# An antibody Fv against a Chloroflexota nucleotidyltransferase domain

A loop proline, surrounded by aromatic side chains from the antibody, marked this site on the polymerase beta nucleotidyltransferase domain-containing protein from Chloroflexota. All structures and effects described here came from computation, and none from experiment.

Target sequence: MSSRLFAASEVVIADVKRELADYLSGRPEIVFAILYGSAAEGRPFHDVDVAVYVDESQWVGQDRYAYIFMLADALAQCIPYPVDVRLIKDAPLPFRYNISRGQPIFARDPAALADFLSRTSLSSIEDDMRAVLDCLQLG

Starting Fv: VH: EVKLVESGGGLVQPGGSLKLSCAASGITISKYLMSWVRQTPEKRLEWVAYIFRGGRLTYYPDTVKGRFTISRDNAKNSLYLQMSSLRSEDTAMYYCARTSTNRYFGRYFDVWGAGTTVTVSS VL: DIQMTQSPSSLSASLGGKVTITCKASQDIDNRLAWYQHKPGKGPRLLIQYASTLQPDIPSRFTGSGSGRDYSFSISNLEPEDIAIYYCLQYYTPSTFGGGTQLEIK

Numbering is sequential along each chain. Binder residues are labelled VH or VL, and unlabelled residues belong to the target.

That proline, P80, lay against VH F52, VH Y59 and VH F105. CDR-H2 also reached the target helix carrying E19 and D22, CDR-H3 met the helix carrying F69 and D73, and VL Y92 hydrogen-bonded to the backbone of R4. Each round began from the best design so far, called the parent.

## CDR-H3 and CDR-H2 at the helices

Round 1 made the replacement VH R103→P in CDR-H3. The arginine had rested against F69, its backbone hydrogen-bonded to D73. Weaker binding was computed, and the parent was kept. Proline only grazed A76, Y81, P82 and V83, and VH T101 lost contact with A76. Proline's short reach and lack of an amide hydrogen may both have contributed.

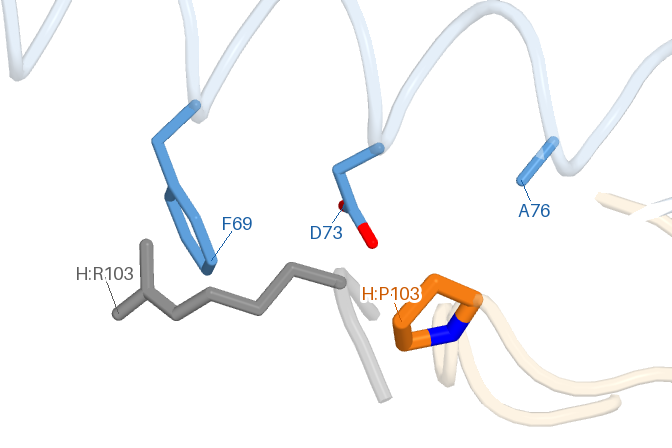
VH R103→P near target F69, D73 and A76, with the old side chain gray, the new one orange and target residues blue. The close-ups each come from a single predicted structure, whose polar contacts are dashed; the text follows the consensus of the predictions, so the two can differ.

Round 2 combined VH G54→F, at a CDR-H2 glycine that brushed E19 and D22, with VH R103→G, at the arginine beside F69 and D73. With these introduced, binding was expected to weaken greatly. No reliable complex emerged. Crowding at the first position or added flexibility at the second could have been responsible.

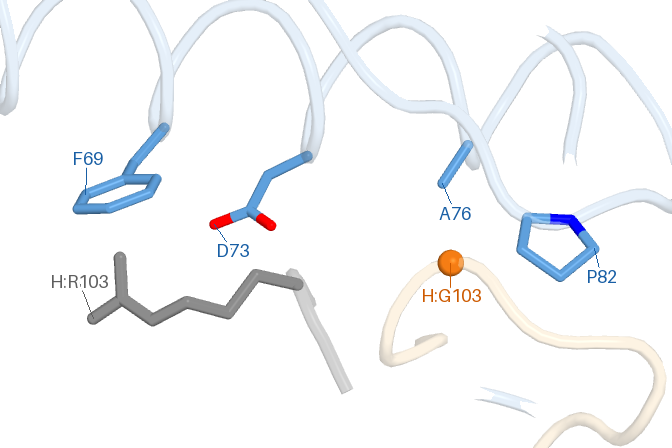
VH R103→G, laid onto the parent's pose, with target F69, D73, A76 and P82.

## Around the target's Q77–P82 stretch

Round 3 tried VH F52→Y in CDR-H2, where phenylalanine lay against C78, I79 and P80. Making this replacement sent predicted binding up, and the variant became the parent. Tyrosine kept those contacts and added Q77, while the backbone of VL Y92 gained a hydrogen bond to R4. The hydroxyl probably extended the ring toward a polar neighbour without spoiling its hydrophobic fit.

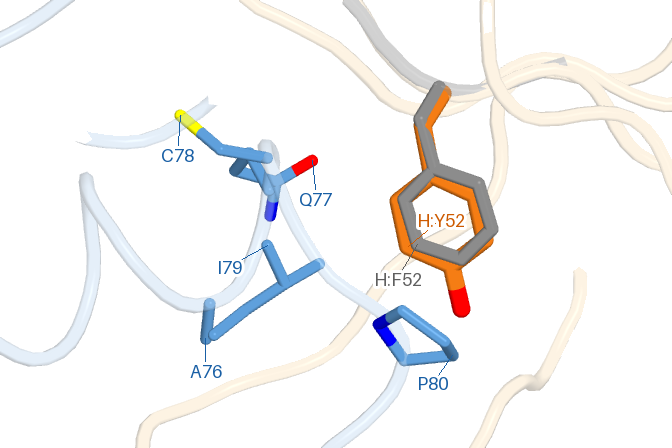
VH F52→Y with target A76, Q77, C78, I79 and P80.

Round 4 paired VH T101→R with VH F105→I in CDR-H3. Threonine had touched A76 and Q77, with a backbone hydrogen bond to the latter, and phenylalanine had covered P80, Y81 and P82. Modelled binding was far worse than the parent's. The Fv could not be placed with confidence. An oversized arginine or the loss of a flat ring might explain this, but neither was tested alone.

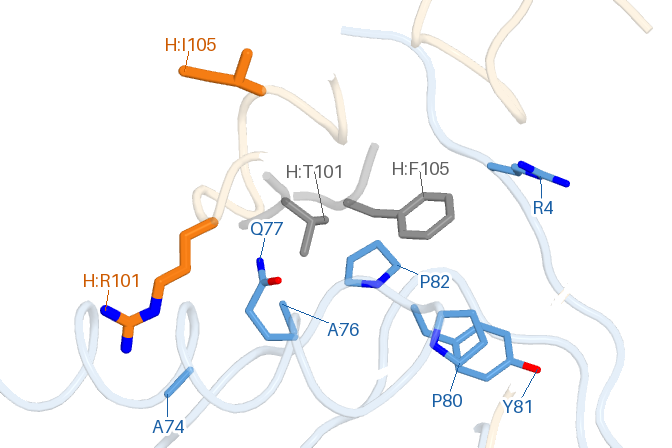
VH T101→R and VH F105→I with target A76, Q77, P80, Y81 and P82.

Round 5 made VH Y52→I, replacing the ring that spanned Q77 to P80. For this variant, predicted affinity fell steeply relative to the parent. No dependable binding geometry was found. Since both phenylalanine and tyrosine had been accommodated, the position seemed to need aromatic shape beyond simple hydrophobicity.

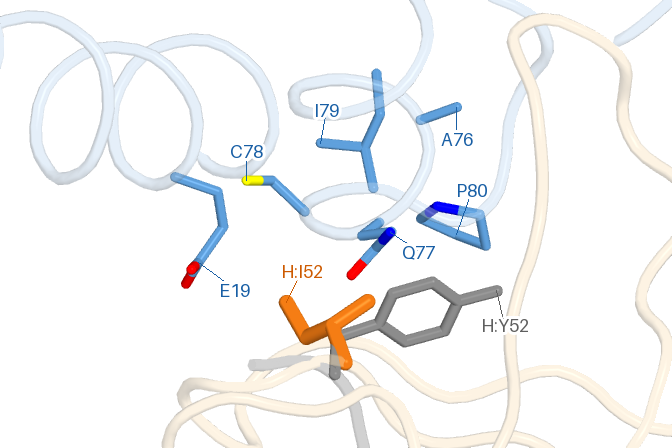
VH Y52→I with target E19 and A76 through P80.

## The D73 helix and its neighbours

Round 6 tested VH R103→I. In the current parent, arginine contacted F69 and A72, formed a salt bridge with D73, and hydrogen-bonded through its backbone to D73 and the backbone of V83. The computed call was a large loss. The model gave no trustworthy arrangement, but a short, branched, uncharged residue would be unlikely to supply the same reach and could not form the salt bridge.

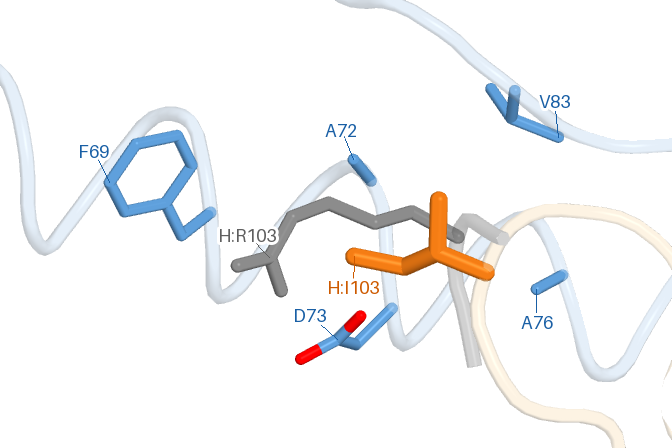
VH R103→I, laid onto the parent's pose, with target F69, A72, D73, A76 and V83.

Round 7 joined VH Y32→N, at a CDR-H1 tyrosine that grazed Q77, to VH R103→F, at the partner of D73. Much weaker binding was computed. The docking was uncertain, and although phenylalanine could not pair with an aspartate's charge, either replacement might have contributed.

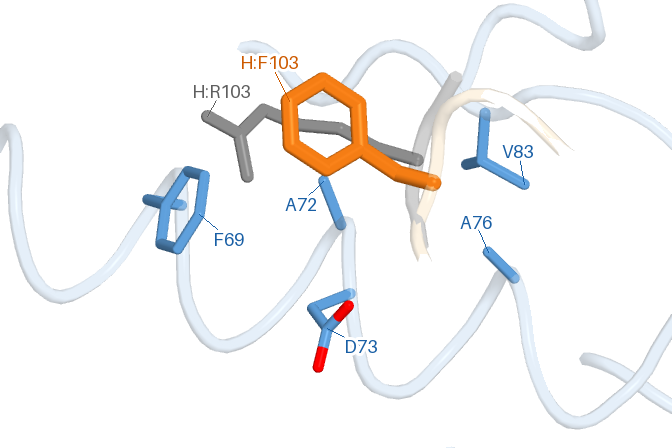
VH R103→F with target F69, A72, D73, A76 and V83.

Round 8 introduced VH Y52→R and VH R103→T, changing the ring on Q77 to P80 and the arginine at D73. With both in place, binding was predicted to weaken sharply. No convincing complex resulted, plausibly because aromatic packing and a charge pair were removed together.

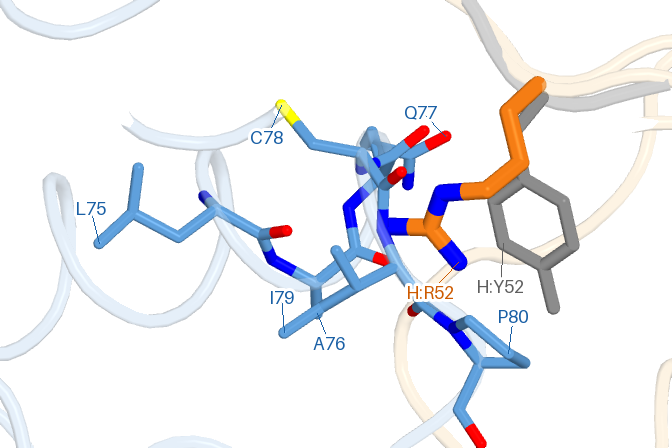
VH Y52→R, laid onto the parent's pose, with target L75 through P80.

## The E19 helix and its CDR-H2 partners

Round 9 made VH R56→H in CDR-H2 and VL Y92→E in CDR-L3. Arginine had lain against E19 and the like-charged R18, forming salt bridges with E19 and D22. Tyrosine had held R4 through packing and a backbone hydrogen bond. Making these replacements sent predicted binding far down.

Histidine kept the packing but offered hydrogen bonds in place of salt bridges, and glutamate found no stable partner. The backbones of VH G54, VH G55 and VH L57 gained hydrogen bonds to E19, while VH L33 lost its bond to Q77, VH Y52 its packing with Q77, and VH R53 its packing with Y23. The new hydrogen bonds apparently could not repay these losses.

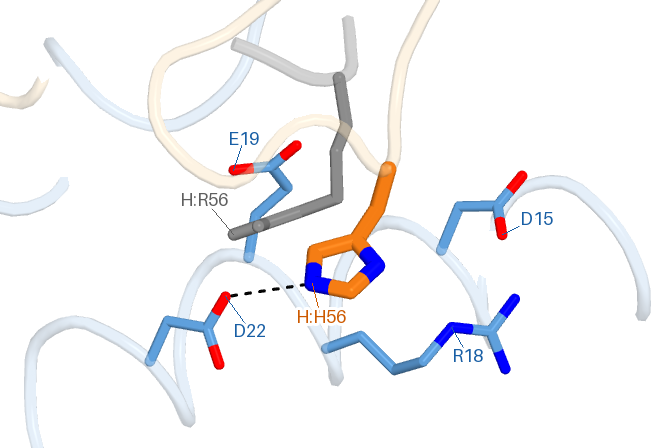
VH R56→H with target D15, R18, E19 and D22.

Round 10 combined VH G54→R, where glycine skimmed E19, with VH R103→F, where arginine engaged F69, A72, D73 and V83. Computed binding was much worse than the parent's. No reliable structure was available to explain it, though the result resembled the earlier rounds that removed VH R103.

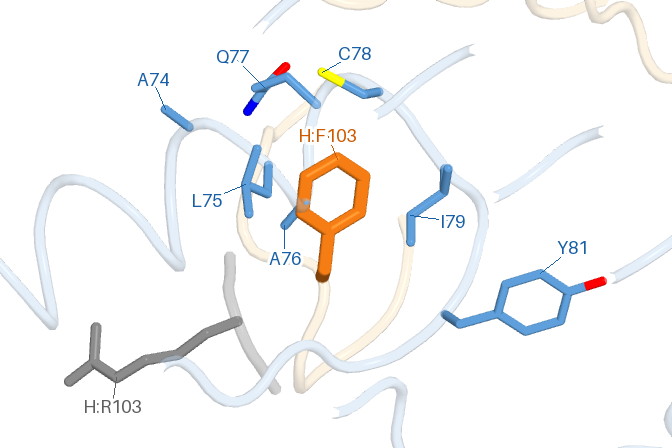
VH R103→F, laid onto the parent's pose, with target A74 through I79 and Y81.

## The target's loops and flanking helices

Round 11 paired VH F105→Y with VH D110→A in CDR-H3. Phenylalanine had covered P80, Y81 and P82, whereas aspartate had no persistent target contact. For this variant, predicted affinity rose, and it became the parent. Tyrosine kept the ring's contacts and reached F6, alanine remained unengaged, and VH L33 lost its backbone hydrogen bond to Q77. The added packing may have helped, but an indirect effect of removing the aspartate could not be excluded.

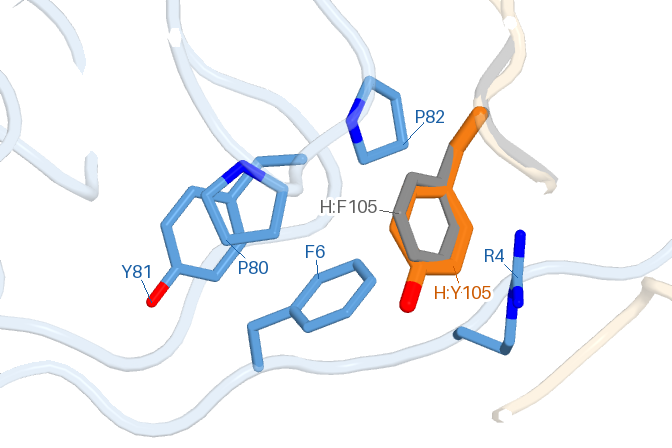
VH F105→Y with target R4, F6, P80, Y81 and P82.

Round 12 tried VH R53→Q and VH R103→K. The first arginine, in CDR-H2, had touched Y23, Q77 and C78 and shared a backbone hydrogen bond with Q77. The second had engaged F69, A72, D73 and V83. The predicted call was a heavy loss. The binding geometry was unresolved. Keeping a positive charge at VH 103 did not preserve this variant's fit, although lysine was never tested alone.

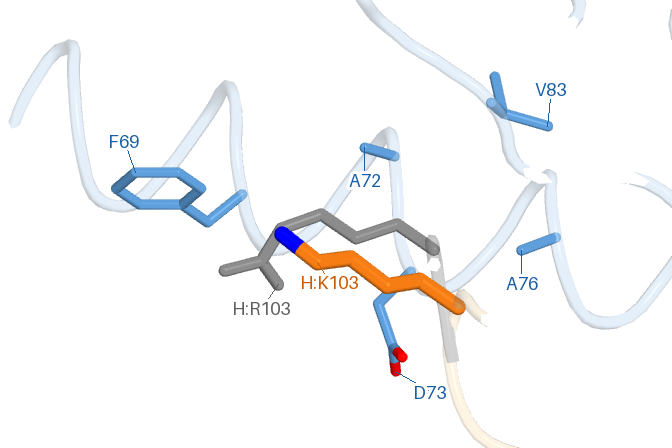
VH R103→K with target F69, A72, D73, A76 and V83.

Round 13 made VH R56→S, at the arginine bridging E19 and D22. Weaker binding was computed. Serine hydrogen-bonded to R18 and E19, but the salt bridges disappeared and VH Y105 lost contact with F6. Pairing with the acids seemed to outweigh any repulsion between arginine and R18.

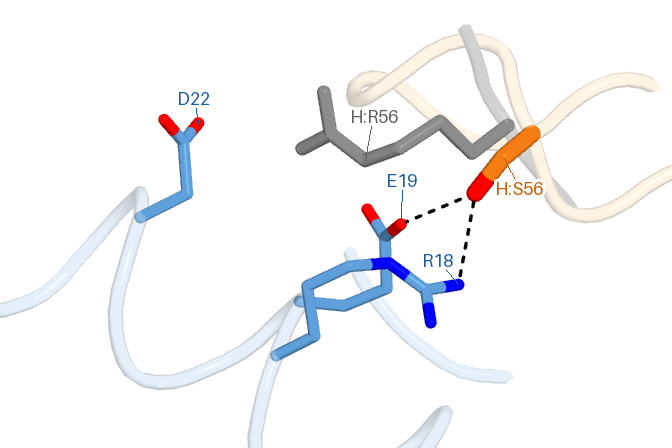
VH R56→S with target R18, E19 and D22.

## The rim near the target's N-terminus

Round 14 combined VH R107→N in CDR-H3 with VL D30→N in CDR-L1. Arginine had only brushed P80, and aspartate had made no lasting contact. With these introduced, binding was predicted to improve, and both were kept. VH N107 had no stable partner, VL N30 grazed M1, and VL T93 gained packing against R4. Meanwhile VH T101 lost packing with Q77, and VH Y105 with F6 and Y81. These contacts did not clearly explain the gain.

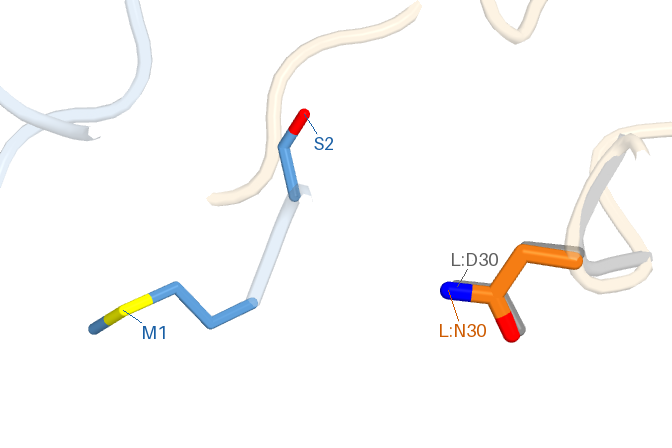
VL D30→N with target M1 and S2.

## The whole interface

The best design carried VH F52→Y, VH F105→Y, VH R107→N, VH D110→A and VL D30→N. It was predicted to bind far better than the starting Fv, with a confidently modelled interface.

Final Fv: VH: EVKLVESGGGLVQPGGSLKLSCAASGITISKYLMSWVRQTPEKRLEWVAYIYRGGRLTYYPDTVKGRFTISRDNAKNSLYLQMSSLRSEDTAMYYCARTSTNRYYGNYFAVWGAGTTVTVSS VL: DIQMTQSPSSLSASLGGKVTITCKASQDINNRLAWYQHKPGKGPRLLIQYASTLQPDIPSRFTGSGSGRDYSFSISNLEPEDIAIYYCLQYYTPSTFGGGTQLEIK

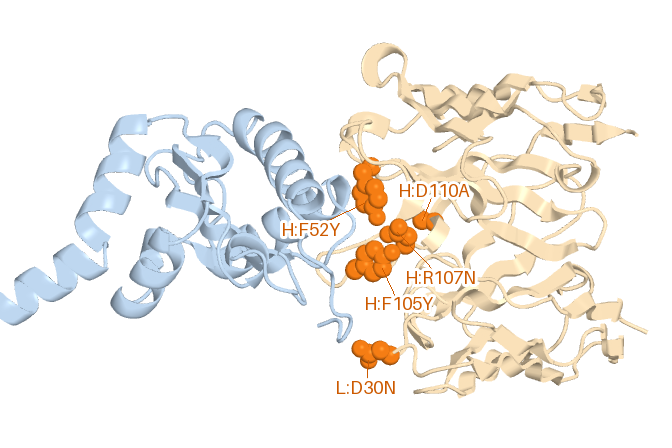
The final complex, with the target pale blue, the binder pale orange and side chains that differ from the start as orange spheres.

The predictions favored aromatic rings around the target's P80, with tyrosine at VH 52 and, on less direct evidence, at VH 105. They favored arginine at VH 103, lying along F69 and A72 and pairing with D73, and at VH 56, pairing with E19 and D22.

The best design also retained VH R53 and VH T101 beside Q77, VH G54 near E19, and VL Y92 against R4, though these were only ever changed alongside other positions. The same caution applied to the neutral residues favored at the peripheral positions VH 107, VH 110 and VL 30.

The predictions argued against non-aromatic residues at VH 52, against replacing VH R103, and against trading the salt bridges of VH R56 for hydrogen bonds.